The target is an ATP-cone domain-containing protein from the Microgenomates group: MEIQVRKRDGNLEPWSYDKLVAAIGKAGIPVQEAEEIASSVQSWAQQSAVDGNIDSTQIRDKVIEALKSQFPSESRNFETYKKE

The starting design is a 94-residue minibinder: ERKYLTWKEVKEKIKDKEAIKILKKAIKKAKKLHKEVKSEDEFKYFEENYENHTLEVFVKIKNNVFYLKNKEYSYLLMRDIKSGLYQLFIAKNQ

Modelled complex:
């Protein structure tokens, strides 16, 4: 199933696992853990998309949720970055 | 499962010679800044903008994370402080 990401401006872009890994790692997360979190978020997004679409804000919130338990300092860093 | 690499192995995976030059300089700067990081609750951060690349670096007590992006690729590099070895992820930009 292909997923589209709805950006805040209303534009759609295709889902990118690689972009998500990079975005999570930007918060200072080691590569292995960034990949694991991205995989978990991707599985959630596939189950949560409505008509193949998911909002970028939902993705951001889910990443923050996944980070809080294991990487509390890094979750705060991720919250301060603007999503593209 | 992400493999740890030597610096030589990192250079073999990155074809962009400018990226290698930027990362090498950033690693040296991160080593200097690491001396100022005293606990797991702190980090130092810096960013640098180049003509064709942007760099962001997180300097933490156990590891340093380097994010380098050009028009075509993003490189996520982690250096483990204890071992001195690296993990590398390369993503093609959209």
């Amino acid at each position: 199933m292909e997923i589209q990401v709805r950006k805040r401006d209303g534009n759609l872009e295709p889902w990118s696992y690689d972009k998500l890994v990079a975005a999570i790692g930007k918060a200072g997360i080691p590569v292995q853990e960034a990949e694991e979190i991205a995989s978990s978020v991707q599985s959630w997004a596939q189950q949560s998309a409505v008509d193949g679409n998911i909002d970028s804000t939902q993705i951001r919130d889910k990443v923050i949720e996944a980070l809080k338990s294991q990487f509390p300092s890094e979750s705060r860093n991720f919250e301060t970055y603007k999503k593209e | 499962e992400r493999k740890y690499l030597t610096w030589k192995e990192v250079k073999e995976k990155i074809k962009d010679k400018e990226a290698i030059k930027i990362l090498k300089k950033a690693i040296k700067k991160a080593k200097k800044l690491h001396k100022e990081v005293k606990s797991e609750d702190e980090f130092k951060y810096f960013e640098e903008n180049y003509e064709n690349h942007t760099l962001e670096v997180f300097v933490k007590i156990k590891n340093n994370v380097f994010y380098l992006k050009n028009k075509e690729y993003s490189y996520l590099l982690m250096r483990d402080i204890k071992s001195g070895l690296y993990q590398l992820f390369i993503a093609k930009n959209q």

The site is mostly helical, with a loop at target G28, I29 and P30. It offers acidic D18 and E35 near hydrophobic V21 and V31, a positive charge at K26, and accessible backbone around G25 and G28. The binder covers it with four strands and nearby loops.

Every structure here is computed, and every effect on binding comes from a calculation rather than an experiment. Each design changes binder residues in the parent sequence, meaning the best one so far.

## Design 1: F89R

Binder F89, on strand 5, rests against target D18, V21, V31 and E35. With F89R, predicted binding shows a large increase. The arginine still lies against both valines and adds salt bridges to D18 and E35, so a hydrocarbon stem with a positive tip seems to suit this mixed patch. Elsewhere, binder E40 and D41 pick up target S73 and R76, while binder R2 and K60 each give up a salt bridge. F89R is carried forward.

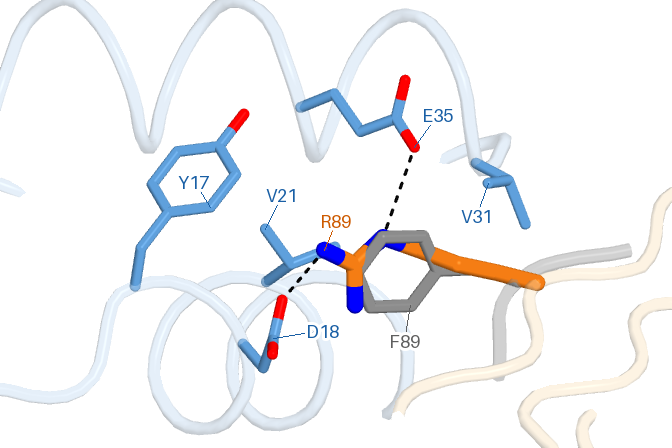
F89R is shown with the old side chain gray, the new one orange, and target Y17, D18, V21, V31 and E35 blue. These views use one predicted model apiece and draw its polar contacts as dashes; a bond that most other predictions lack is treated as absent in the text.

## Design 2: K15E

Binder K15 is a loop residue with no lasting target contact. Relative to the parent sequence, K15E is predicted to be very detrimental, and no reliable binding pose emerges. The contacts do not explain this result.

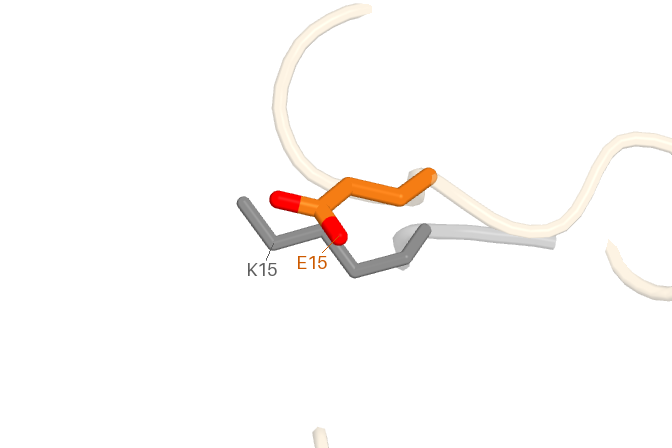
K15E is overlaid on the parent's pose, with no target residue near enough to draw.

## Design 3: E40P, R89E

Binder loop residue E40 hydrogen-bonds to target S73, while R89 bridges target D18 and E35. Predicted affinity after these changes turns out far lower. The binder can no longer be placed with confidence. A glutamate between two acids is probably repelled, although the proline may also contribute.

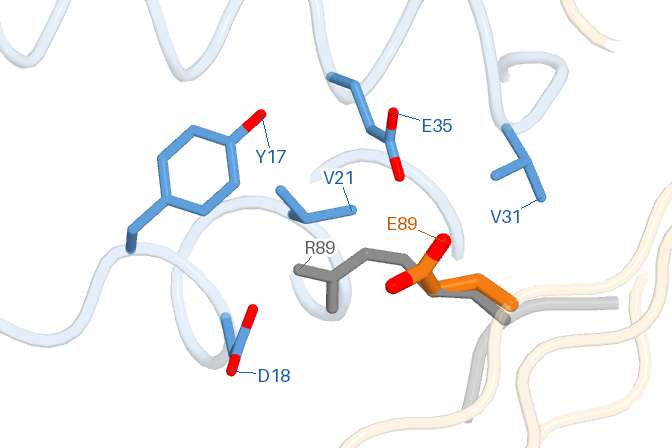
R89E is shown with target D18, V21, V31 and E35.

## Design 4: K3S, N63Y, V65L, L76W

Binder loop residue K3 grazes target Q32. On strand 3, N63 hydrogen-bonds to the target's G28 backbone and V65 skims G25, K26 and G28; on strand 4, L76 meets target V31. The combination is computed to be strongly unfavorable.

Binder S3 makes a backbone hydrogen bond to target Q32, Y63 adds target P30, L65 reaches target I29, and W76 lies on target A22 and K26. However, binder D41 loses its salt bridge and F58 leaves target K26. The added bulk may disturb how the sheet sits.

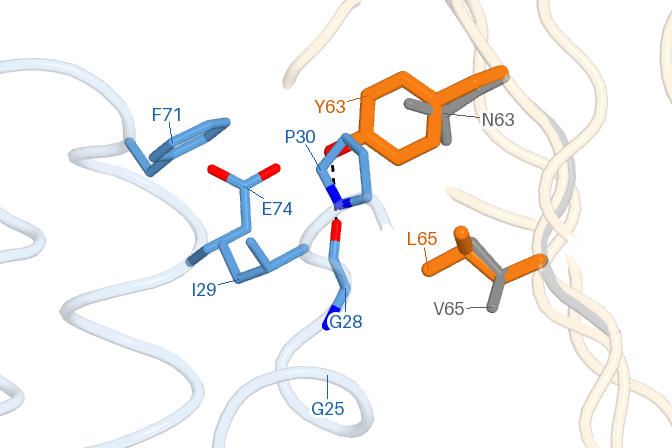
N63Y and V65L appear near target G25, G28, I29 and P30, with the old binder overlaid on the new pose.

## Design 5: R2S, Q87W, R89M, A91F

Binder loop residue R2 pairs with target E33. Along strand 5, Q87 contacts target P30 and V31, R89 bridges the two acids, and A91 touches target D18. The modelled outcome for binding is a steep decline, with no dependable pose. Lost charge pairs and crowding by two new rings are both plausible causes.

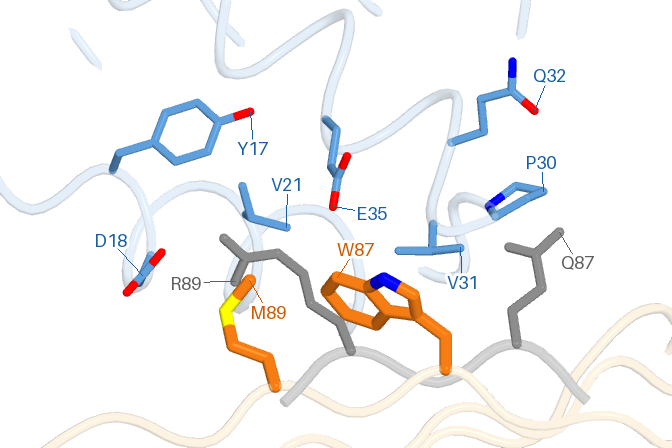
R89M and Q87W are shown with target D18, V21, P30, V31 and E35.

## Design 6: R2N, D41Q, F58D, V65T

Binder R2 and D41 form salt bridges with target E33 and R76. F58, on strand 2, lies against target K26 and Y81, and V65 brushes the target around G28. With these changes, predicted binding gets much worse. No convincing complex forms, perhaps because two salt bridges and an aromatic contact go at once.

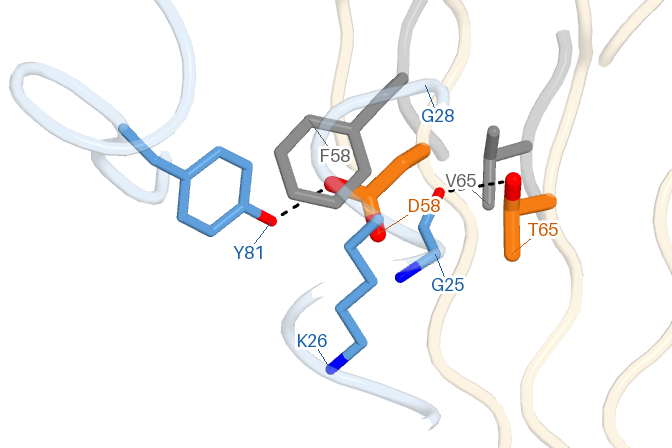
F58D and V65T are shown with target G25, K26, G28 and Y81.

## Design 7: Q87I, R89N

Binder Q87 hydrogen-bonds to the target's V31 backbone, beside R89 and its salt bridges. The computed effect on binding is a large decrease, and the pose becomes uncertain. Asparagine is probably too short, as well as uncharged, to replace arginine, though the two changes cannot be separated here.

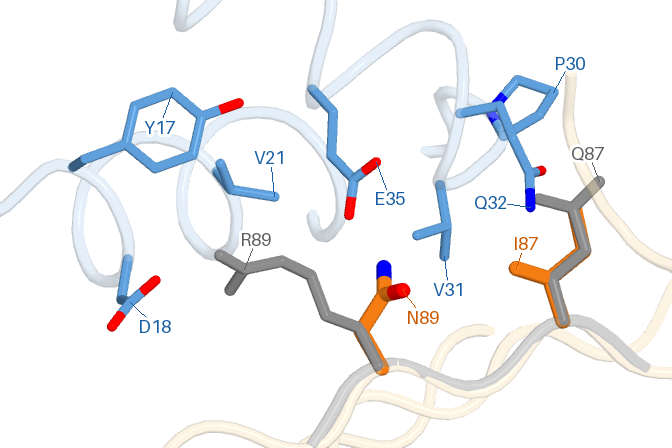
R89N and Q87I are overlaid on the parent's pose near target D18, P30, V31 and E35.

## Design 8: D41T, F58Q, K60A, Q94D

Binder D41 pairs with target R76, and F58 covers target K26 and Y81. Loop residue K60 hydrogen-bonds to the target's K26 backbone, while terminal Q94 grazes target P14 to S16. Together, the changes are expected to harm binding.

Binder T41, A60 and D94 make no persistent contact, and Q58 only skims the surface. A new contact between binder Y45 and target Y81 apparently fails to make up for the thinner interface.

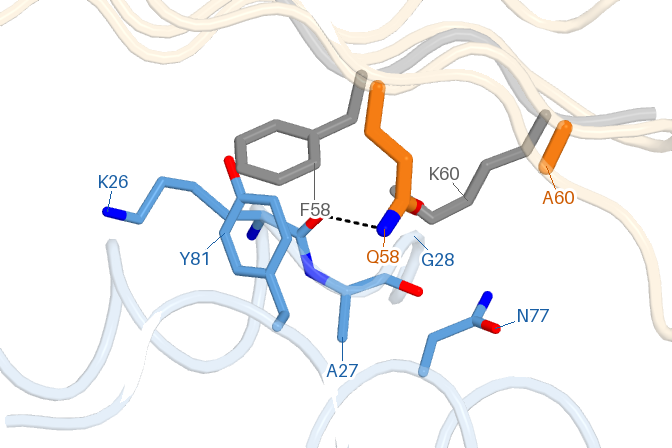
F58Q and K60A are shown with target K26, A27, G28, N77 and Y81.

## Design 9: Q87L

Binder Q87 sits against target P30 and V31 and bonds to the latter's backbone. Modelled affinity following Q87L turns out much lower, with no trustworthy pose. Leucine cannot make that hydrogen bond, which may matter in this parent sequence, and its branched shape may fit poorly.

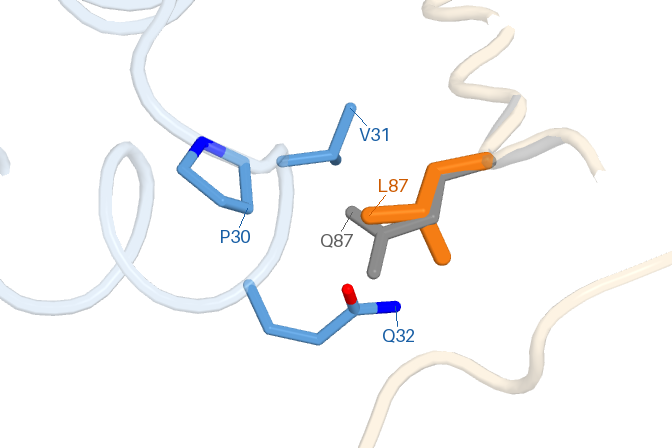
Q87L is overlaid on the parent's pose beside target P30, V31 and Q32.

## Design 10: F58N, M78Q

Binder F58 contacts target K26 and Y81, and M78, on strand 4, rests on target P30. This pair of changes is predicted to be favorable.

Q78 keeps the P30 contact and hydrogen-bonds to the target backbone at G25, I29 and V31, while N58 bonds to it at K26. An amide can both donate and accept hydrogen bonds, which probably suits this exposed main chain. Neither change is tested alone, and both are carried forward.

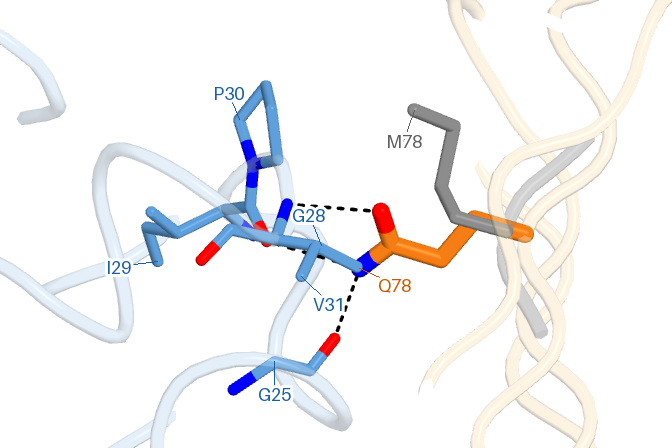
M78Q is shown with target G25, G28, I29, P30 and V31.

## Design 11: E40K, F43R, Y67R, R89E

Binder loop residues E40 and F43 contact target S73 and N77. Y67, on strand 3, lies over target A22 and K26, and R89 holds the acidic pair. The predicted result is a sharp decline in binding, without a settled pose. Like charges may be responsible, since E89 would face target D18 and E35, and R67 would approach target K26.

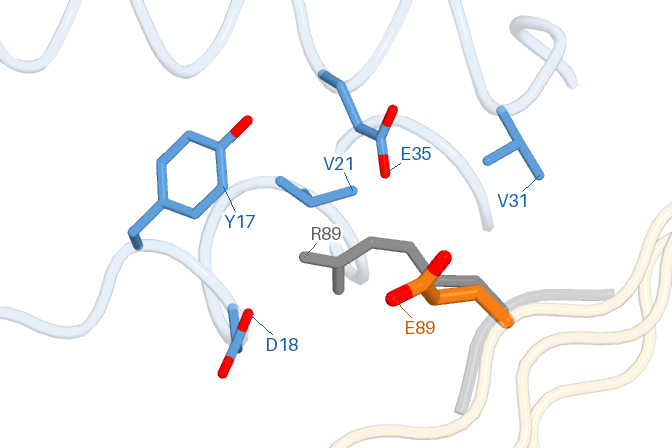
R89E is overlaid on the parent's pose near target D18, V21, V31 and E35.

## Design 12: S39G, K60Y, Y86F, Q87M

Binder K60 touches target A27, G28 and E74, and Q87 bonds to the target's V31 backbone. S39, in a loop, and Y86, on strand 5, have no regular partner. Here, modelled binding gets better.

Y60 spreads over target K26, A27, G28 and N77 and hydrogen-bonds to the K26 backbone, as binder N58 ceases to. M87 lies on target P30 and V31, while G39 and F86 stay out of contact. Methionine may be accepted where leucine is not because it is unbranched, or because binder Q78 now bonds to V31. No single change can be credited, and all four enter the parent sequence.

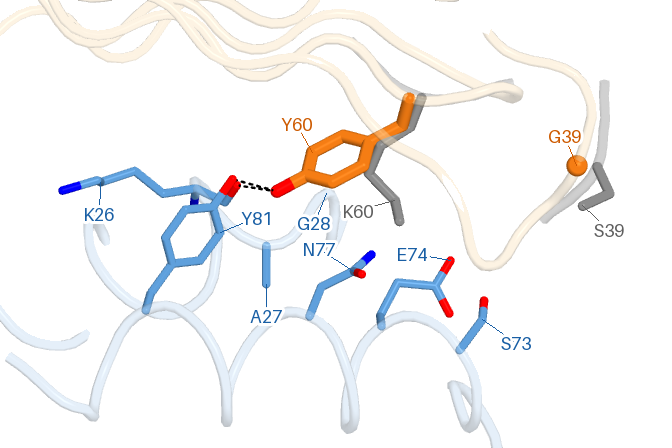
K60Y and S39G are shown with target K26, A27, G28, S73, E74 and N77.

## Design 13: R2H, R89L

Binder R2 touches target P30 and pairs with E33, while R89 engages the target's two valines and two acids. Predicted binding shows a decrease. H2 hydrogen-bonds to target E35, and L89 keeps target V21 and V31 but forms no salt bridges. Hydrophobic contact alone seems a poor substitute for the lost charge pairs.

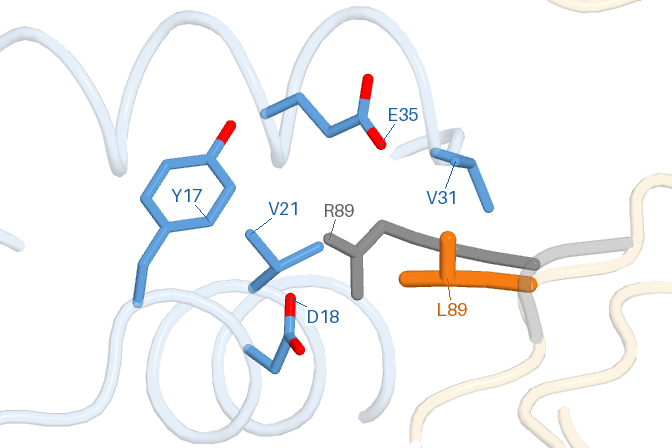
R89L is shown with target D18, V21, V31 and E35.

## Design 14: L76W, M87V

Binder L76 now sits against target G25, and M87 against target P30 and V31. These changes are computed to be highly detrimental. W76 touches more of the target (V21, A22, G25, V31 and A34), but V87 loses target P30 and binder R89 no longer nestles against target E35. The large ring may crowd its neighbors, and valine may be too short.

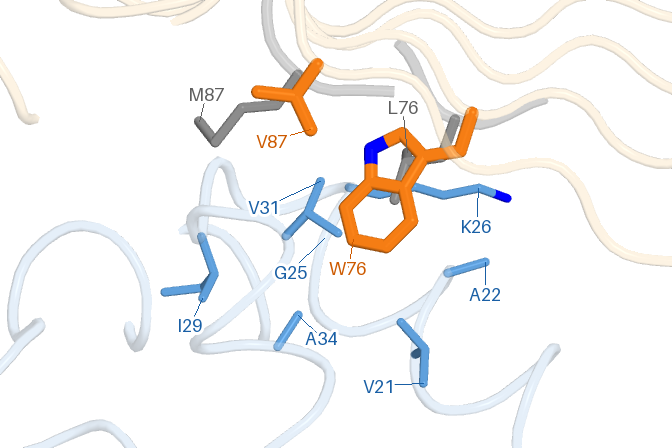
L76W and M87V are shown with target V21, A22, G25, V31 and A34.

## Design 15: E56K

Binder E56, on strand 2, forms a salt bridge with target K26. Expected affinity after E56K is far lower, and no clear pose remains. This lone change swaps attraction for likely repulsion, suggesting that the charge facing K26 matters.

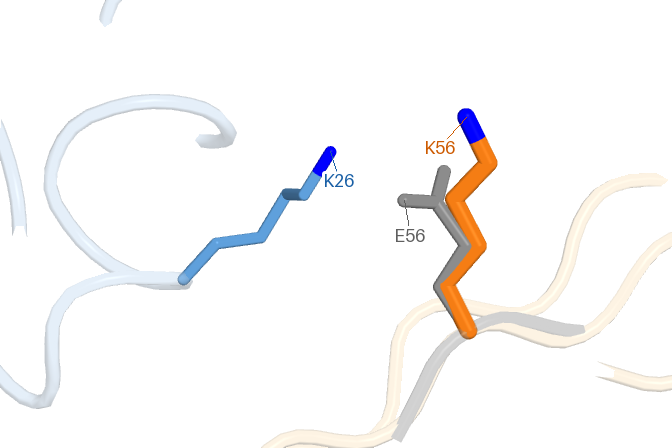
E56K is overlaid on the parent's pose beside target K26.

## Design 16: V65H, Q78F

Binder V65 touches target K26, and Q78 bonds to the target backbone at G25, I29 and V31. The prediction for this pair is very unfavorable. The binder shifts, with H65 bonding to the target's G25 backbone and F78 retaining only target P30. Phenylalanine cannot replace the amide's hydrogen bonds, which is probably part of the cost.

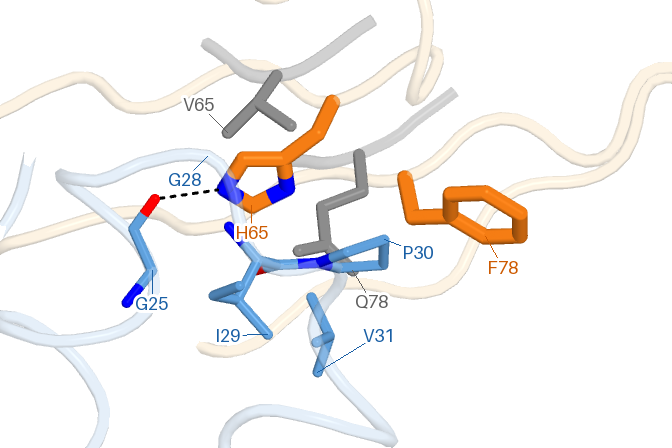
V65H and Q78F appear near target G25, G28, I29, P30 and V31, with the old binder overlaid on the new pose.

## Design 17: E56D, Y67F

Binder E56 pairs with target K26, and Y67 covers target A22 and K26. With these two changes, computed binding gets far worse.

F67 keeps the same partners, but D56 hardly reaches K26. The pose moves, and binder R2 and D41 lose their salt bridges. The acid's length may therefore matter along with its charge, although the missing tyrosine hydroxyl could also contribute.

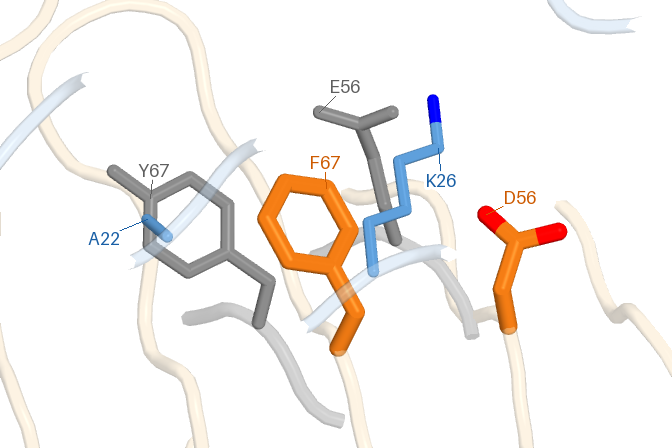
Y67F and E56D are shown with target A22 and K26.

## Design 18: R89K

Binder R89 bridges target D18 and E35 while lying along V21 and V31. With R89K, predicted binding shows essentially no change. Lysine keeps both salt bridges and the V21 contact, suggesting that a positive charge on a long stem is the key feature. The parent sequence keeps arginine.

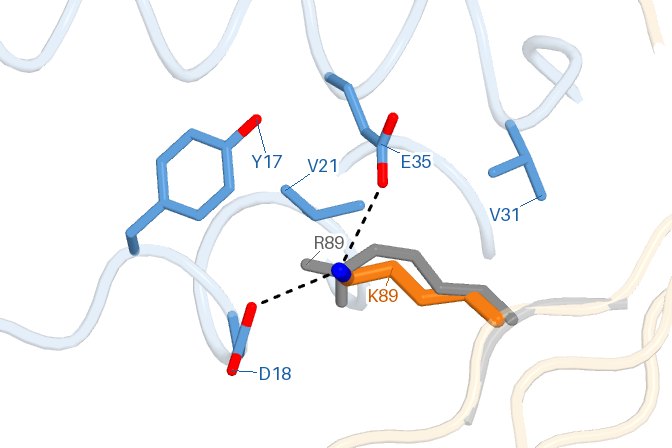
R89K is shown with target D18, V21, V31 and E35.

## What the target wants

The best sequence overall is design 12, which carries S39G, F58N, K60Y, M78Q, Y86F, Q87M and F89R and is predicted to bind far better than the start: ERKYLTWKEVKEKIKDKEAIKILKKAIKKAKKLHKEVKGEDEFKYFEENYENHTLEVNVYIKNNVFYLKNKEYSYLLQRDIKSGLFMLRIAKNQ

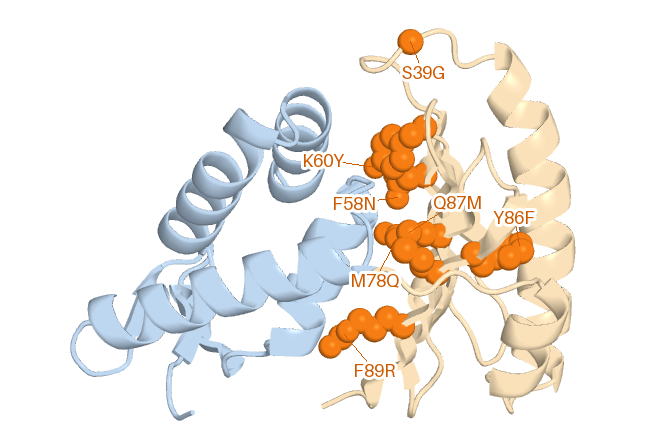
The final complex shows the target in pale blue and the binder in pale orange, with side chains that differ from the start as orange spheres.

This interface is modelled with confidence. The predictions most clearly favor a long, positive side chain at binder position 89, facing target D18 and E35, and glutamate at binder 56, facing target K26.

Around the target's G25 to V31 stretch, they favor binder residues that hydrogen-bond to backbone, such as Q78, Y60 and N63, although this evidence comes from combined changes. Binder 87 appears to prefer a long, unbranched side chain over target P30 and V31. At the edges, binder R2 and D41 pair with target E33 and R76.

The predictions disfavor reversing the charge at binder 56 or 89, or removing it at 89. Designs with a shorter acid at 56, a branched residue at 87, tryptophan at 76 or phenylalanine at 78 also fare poorly, as does K15E, away from the interface. Overall, matched charge, adequate reach and backbone hydrogen bonds appear to count for more than added bulk.